# Designing an antibody Fv against a PadR-family regulator

The target was a PadR N-terminal domain-containing transcription regulator from Thermofilaceae, possibly a single domain of the full protein.

Target sequence: METRALTRLKRKTRVEILWLYISSILSEGNSYAYDISRKINERYGFNPGRVLPYVVLGKMESEGLVRSYYAERRKYYALTDKGRQTYCLALEMLRELLQKLPETPCRESASDPKPA

Starting Fv: VH: DVQLQESGPSLVKPSQTLSLTCSVTGDSVTSQSWSWIRKFPGNRLEYMGYVHPRGDSDYNPSLKSRISITRDTSKNQYYLDLNSVTTEDTATYYCANELHEYWGQGTLVTVSA VL: DIVLTQSPATLSVTPGNSVSLSCRASQSVLVVFHWYQQKSHESPRLLIKFASQLMSGIPSRFSGSGSGTDFTLSINSVETEDFGMYFCQQLYEEPFTFGGGTKLEIK

The two are predicted to dock like this:
């Protein structure tokens, strides 16, 4: 049974940072919302939902991380230079976080107190 | 400006297949996913499913064994087929775009012996 | 399935007064949430998308707020054309679901 804390971590590292996964997909080529959603499911193993990517893409565009344009009667998105820089900074922040968290508790329990 | 228009029979007998057409103007049926939604007597709305830009479909699990949503890109239309209907399928049927921003005017389908 | 509970079921208001309609989701839907108006013999009309974004052509007296599980549609200075049914919808998790509606009627 998964703990509530781990369930929350999954949500916080999947749908609640969806912009990171969208940025990853767009770094490989411009795409439209349905295709982005499908690729996230295929590559990262979670379903971002049909509609949430539209919300996140809209926020990303308002922040200048992506831009949209029409081609072949579809609304495509492209990662901007600011979007690429933000993605790379976010990856560095996550790497630094992991480096700061000690792995001591995950070692074998040689130091565990013995029950009486 | 996207416009959607439902068409099809207003009366269907139990056990038959309900078949409806949505005509799309102002956009391509391949530009996004397109949806069917129905409203029962008593103001209950139910999402039915989508057809997607690649031609594949997704359905509400409650309907999955009976529903088919398909499209014809040359006519710029998409379709609802609901098999084995009962009187409980009596509803107003709407077509809508992917985000449910634009709805057709709706067509009432009565299922009656 | 995510259940949306709208309250009140009926809301009587004198034109010129302000009202708030409530919709509560059984689990978080973030902001992936719409408000619709439906008048007699018409199709639903999207008023507010993504919890707070007013659709083009909708009067500014309409506004939406909330995130997660609790959502509010506010109408400042209700006008006679505002009477009718109001529905909420979540689009966070399939199957997408709707609230049971609030009837806004003249007092």

The site comprised a largely hydrophobic helical patch (V51, L52, Y54, V55), the neighbouring R50, and an area formed by Y32, Y34, R73 and R74. HC and LC mark the binder's heavy and light chains, each numbered sequentially, and the parent is the best design so far. Every structure and binding effect here was computed, and none was measured.

## 1. HC S33G, HC L99R, LC V31P

This variant was predicted to bind far more weakly than the starting design, and it had no reliable pose. HC L99, in CDR-H3, had rested against target V51 and Y54, where a charged arginine may be costly to bury. The other two residues had only grazed the target, but glycine and proline could have altered their loops.

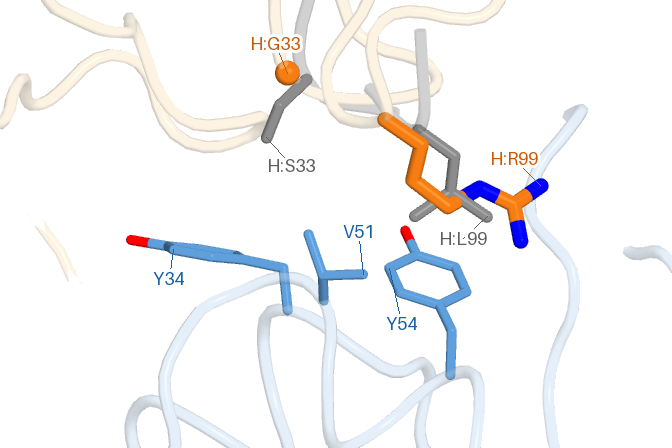
HC L99R and HC S33G are shown with target Y34, V51 and Y54, with old side chains gray, new ones orange and target residues blue. Each close-up shows one of several predicted models, with close polar atoms joined by dashes; the text counts only contacts that most of the models share.

## 2. HC P53W, LC V32D, LC L91Y

Predicted binding became much weaker, with no dependable placement. HC P53, in CDR-H2, had lain against target Y32 and Y34. LC V32 had covered target V51, L52 and V55, and LC L91 had also met V51. Aspartate on that nonpolar surface was a plausible culprit, though either new ring could have caused crowding.

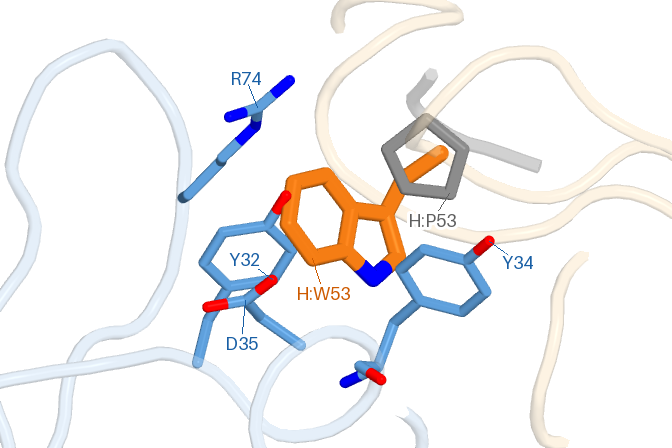
HC P53W, overlaid on the parent's pose, is shown with target Y32, Y34, D35 and R74.

## 3. HC T30I, HC D56E, LC L30H

The variant was predicted to bind about as tightly as the parent, which was retained. HC I30 kept the backbone hydrogen bond to target R74, while HC E56 lost the hydrogen bond to target Y34. LC H30 met target E16 instead of L52, and LC V32 slipped off target V55. These contacts were apparently dispensable or offset one another.

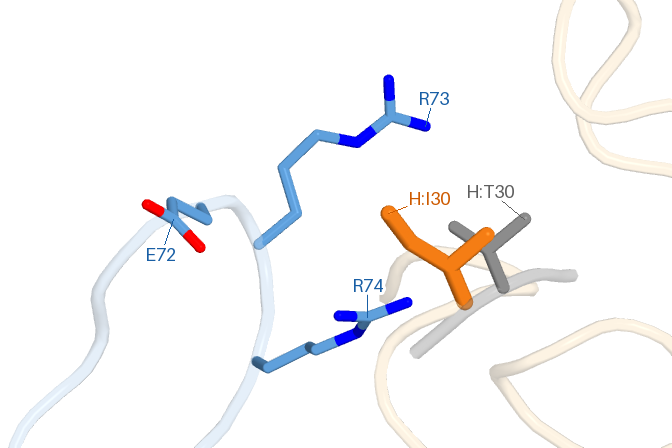
HC T30I is shown with target E72, R73 and R74.

## 4. HC S31N, HC L99Y, LC F50L

Together these changes gave far weaker predicted binding and an uncertain pose. LC F50, in CDR-L2, had spanned target V51, Y54 and V55, which a smaller leucine may cover poorly. HC L99 had shared V51 and Y54, so two supports on one patch changed at once. HC S31 had only brushed target R73 and R74.

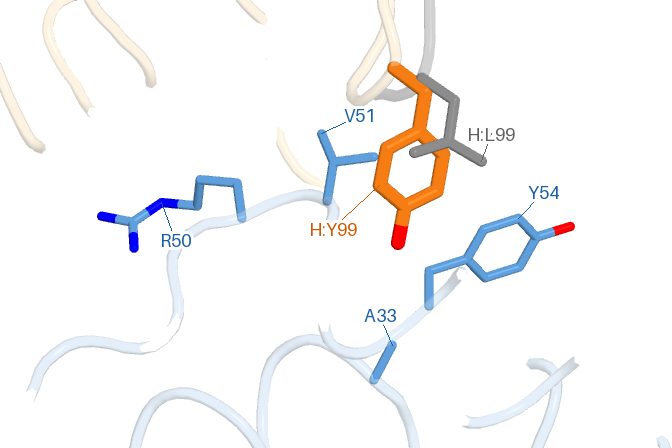
HC L99Y is shown with target A33, R50, V51 and Y54.

## 5. HC T30A, HC P53F, LC E94D

This design was predicted to bind more tightly and became the parent, carrying all three changes forward. HC F53 kept proline's contacts with target Y32 and Y34 and also reached R74, plausibly because a flat ring suits both tyrosine and arginine. LC D94 preserved the salt bridge to target R50. HC A30 lost the backbone hydrogen bond to target R74.

Elsewhere, HC S28 and HC Y47 gained hydrogen bonds to target R73 and R50, respectively, and LC L30 reached target E16. HC R54 no longer sat near the like-charged target R38. HC D56 lost its bond to target Y34, and HC H52 left target R50. No single change could be credited.

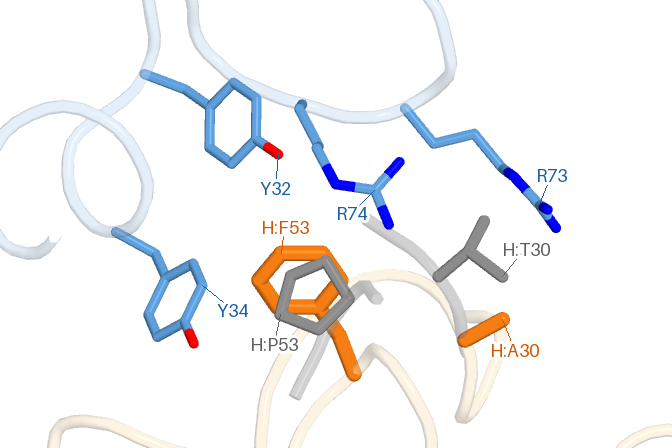
HC P53F and HC T30A are shown with target Y32, Y34, R73 and R74.

## 6. HC F53D, HC E98M, LC L30H

The new variant was predicted to bind much more weakly and could not be placed with confidence. Aspartate removed the ring lying against target Y32, Y34 and R74, and methionine gave up the carboxylate that hydrogen-bonded to target Y54. LC L30H had been tolerated in step 3, so the HC changes were the likelier causes.

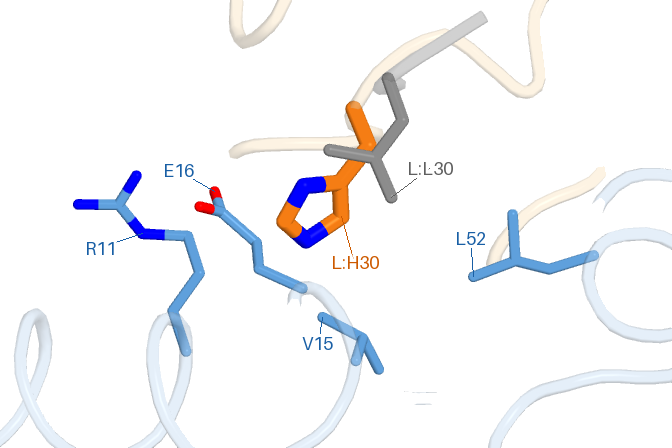
LC L30H is shown with target R11, V15, E16 and L52.

## 7. HC H52Y, HC F53L, LC Y92S

Far weaker binding was predicted. HC L53 held target R74 but lost Y32 and Y34, suggesting that leucine could not replace the ring. HC Y52 kept target Y34 and added R50, without rescuing the design. LC S92 lost tyrosine's glancing contacts with target V15 and L52.

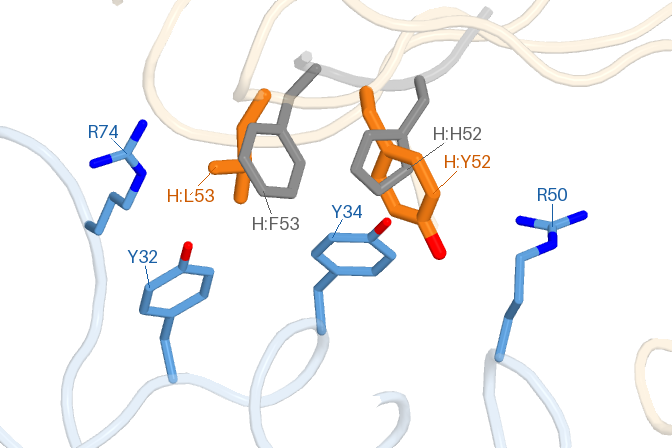
HC F53L and HC H52Y are shown with target Y32, Y34, R50 and R74.

## 8. HC H52F, HC F53I, LC L91S

These changes left no trustworthy pose, and predicted binding was much weaker. Both HC residues had touched target Y34, and branched isoleucine may fit there less well than phenylalanine. In CDR-L3, serine offered target V51 less nonpolar surface than LC L91 had.

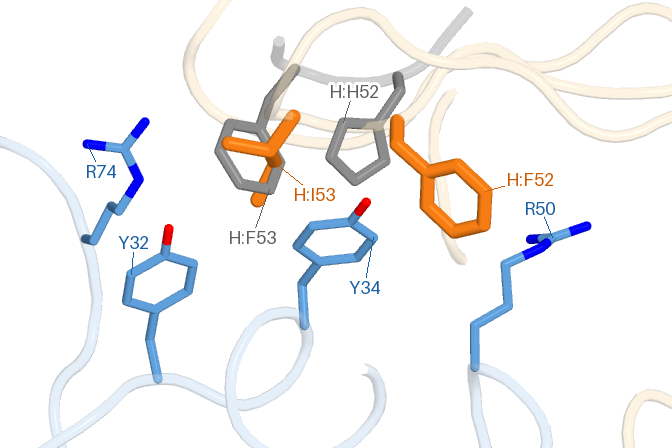
HC F53I and HC H52F are shown with target Y32, Y34, R50 and R74.

## 9. HC S31G, LC V32L, LC Y92Q

Binding was predicted to weaken sharply. Yet LC L32 added target V55 to its contacts with V51 and L52, and HC E98 gained a salt bridge to target R50. HC G31 still skimmed target R73, while LC Q92 lost tyrosine's light contacts. The contacts did not explain so large a drop.

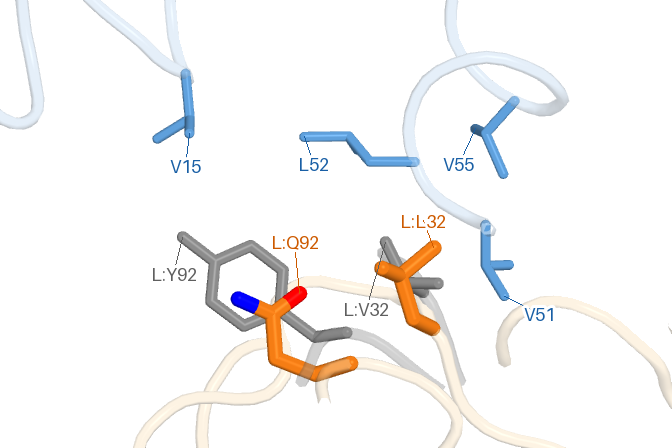
LC V32L and LC Y92Q are shown with target V15, V51, L52 and V55.

## 10. HC L99H, LC L91M, LC D94E

The result was predicted to bind far more weakly, with its placement unresolved. LC D94E merely restored a residue that had already paired with target R50. Suspicion therefore fell on replacing both leucines beside target V51, one with polar histidine and one with flexible methionine.

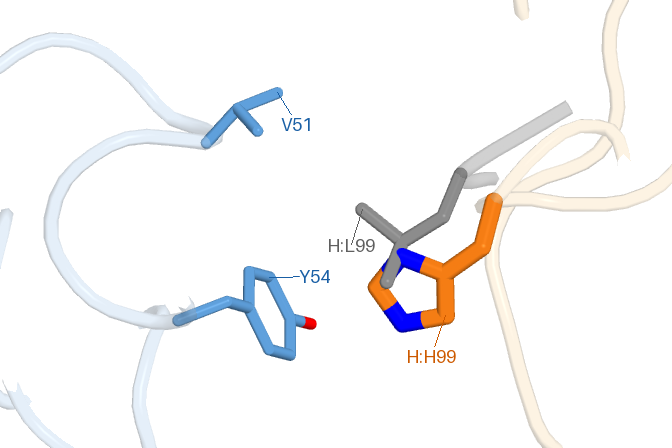
HC L99H, overlaid on the parent's pose, is shown with target V51 and Y54.

## 11. HC L99F, LC L30I, LC V32D

Predicted binding was much weaker than the parent's, and no convincing pose emerged. As in step 2, aspartate replaced a valine facing target V51 and L52, probably a poor setting for a charge. The other changes stayed hydrophobic but reshaped side chains that had met target V51 (HC L99) and target E16 and L52 (LC L30).

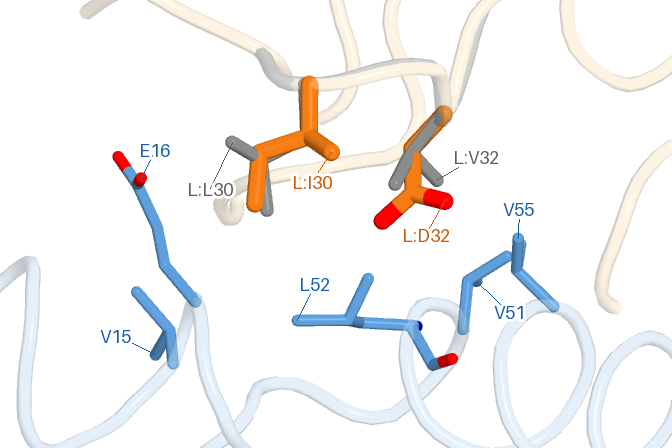
LC V32D and LC L30I, overlaid on the parent's pose, are shown with target V15, E16, V51, L52 and V55.

## 12. HC Y50R, HC L99R, LC L91I

This combination was predicted to bind far more weakly and lacked a settled pose. HC Y50 had lain against target R50, so arginine there risked repulsion. The second arginine and the isoleucine both replaced leucines touching target V51, which offered a charge no partner.

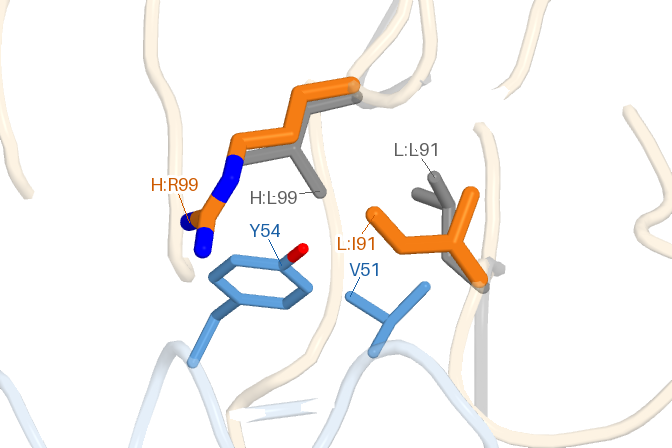
HC L99R and LC L91I, overlaid on the parent's pose, are shown with target V51 and Y54.

## 13. HC E98D, LC L30K, LC V32I

Much weaker binding was predicted, without a reliable pose. The shorter aspartate may have fallen short of target Y54. Lysine might have paired with target E16, but it replaced a leucine that also covered L52. Isoleucine added bulk beside target V51 and L52.

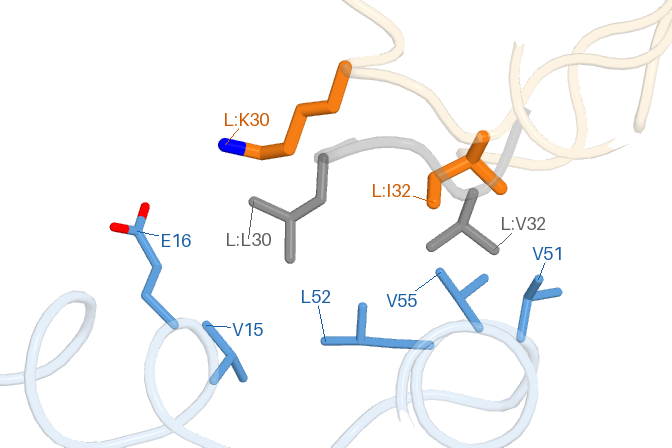
LC V32I and LC L30K are shown with target V15, E16, V51, L52 and V55.

## 14. HC F53L, LC V32Q, LC L91P

The variant was predicted to bind far more weakly, and its position was uncertain. Leucine again removed the ring beside target Y32 and Y34. Glutamine brought a polar group to target V51 and L52, while proline could have bent CDR-L3 away from V51.

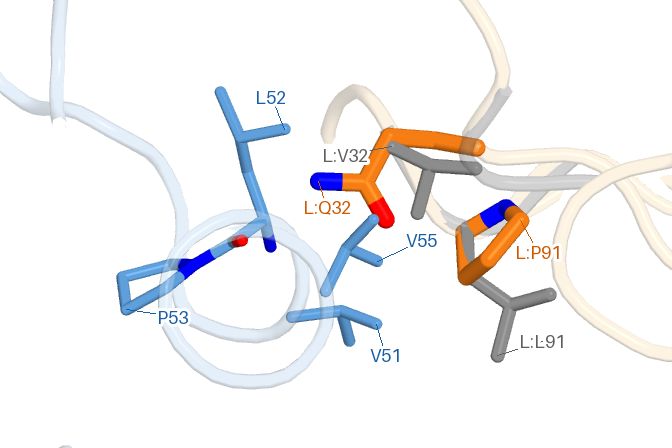
LC V32Q and LC L91P, overlaid on the parent's pose, are shown with target V51, L52, P53 and V55.

## 15. LC F50I, LC D94F, LC F96Y

Predicted binding fell steeply, leaving no credible pose. Removing the LC D94 carboxylate ruled out its salt bridge with target R50. Isoleucine took away the ring over target V51 and V55, and tyrosine added a hydroxyl where LC F96 had met target R50 and V51. Any of these could have contributed.

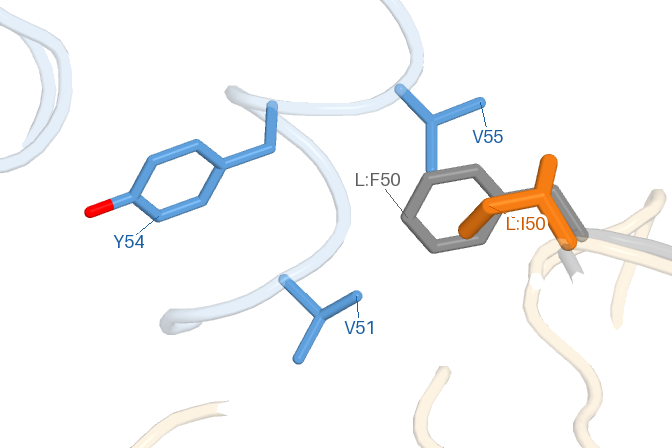
LC F50I is shown with target V51, Y54 and V55.

## 16. HC V29D, HC R54K, HC L99Y

With these changes the design was predicted to bind more tightly, and all three were kept. HC Y99 touched target V51 and Y54, whereas the parent's leucine had met only V51. HC K54 settled against target Y34, which arginine had only grazed. HC D29 came lightly against target Y70, R73, R74 and K75, a basic area that may suit an acid.

Nearby, HC A30 formed a backbone-to-backbone hydrogen bond with target R73, and HC S31 met target Y32. HC F53 left target R74, and HC E98 left target Y54. HC L99Y had also appeared in step 4, so the accompanying changes or the different parent probably mattered.

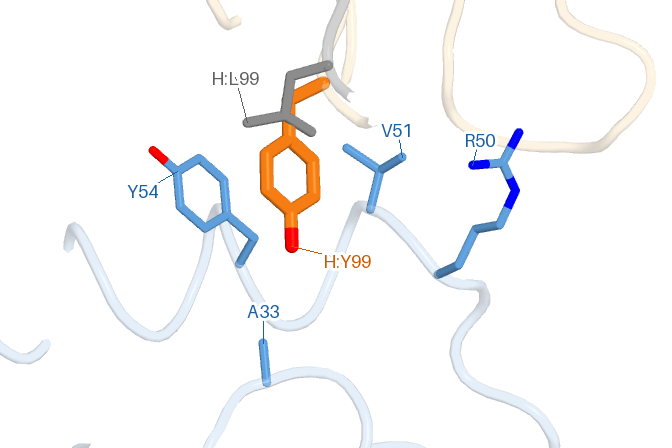
HC L99Y is shown with target A33, R50, V51 and Y54.

## The resulting design

The step 16 design was the best overall, predicted to bind far more tightly than the start through a confidently modelled interface. It carried HC V29D, T30A, P53F, R54K and L99Y, plus LC E94D.

Final Fv: VH: DVQLQESGPSLVKPSQTLSLTCSVTGDSDASQSWSWIRKFPGNRLEYMGYVHFKGDSDYNPSLKSRISITRDTSKNQYYLDLNSVTTEDTATYYCANEYHEYWGQGTLVTVSA VL: DIVLTQSPATLSVTPGNSVSLSCRASQSVLVVFHWYQQKSHESPRLLIKFASQLMSGIPSRFSGSGSGTDFTLSINSVETEDFGMYFCQQLYEDPFTFGGGTKLEIK

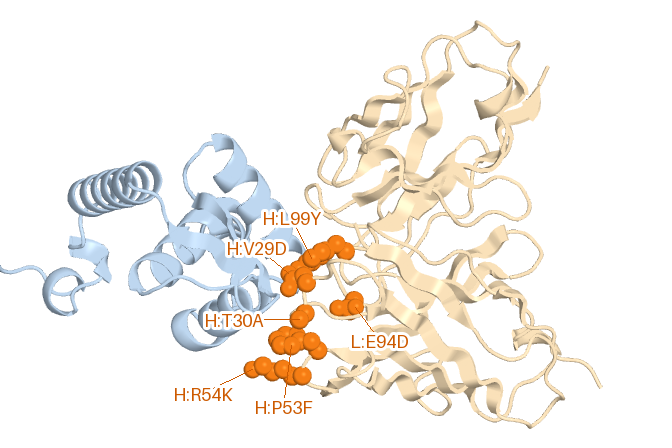
The final complex is shown with the target pale blue, the binder pale orange and side chains that differ from the start as orange spheres.

## What this target wants

The predictions favored nonpolar and aromatic cover for target V51, L52, Y54 and V55, supplied by LC L30, V32, F50, L91 and F96 and by HC Y99. HC E101 added a hydrogen bond to target Y54. Around target R50 they favored acids at LC 94 and HC 98, supported by HC Y47, HC Y50 and LC F96.

At target Y32 and Y34, the preferred design placed phenylalanine at HC 53, flanked by HC H52 and K54. Small residues at HC 28, 30 and 31 lay along target R73 and R74, with hydrogen bonds to R73.

The predictions disfavored variants with charges on the hydrophobic patch, arginine facing target R50, or no acid at LC 94. The same held for those replacing LC V32, F50, L91 or Y92, or HC F53. Because changes always came in threes, these preferences remained inferences about combinations.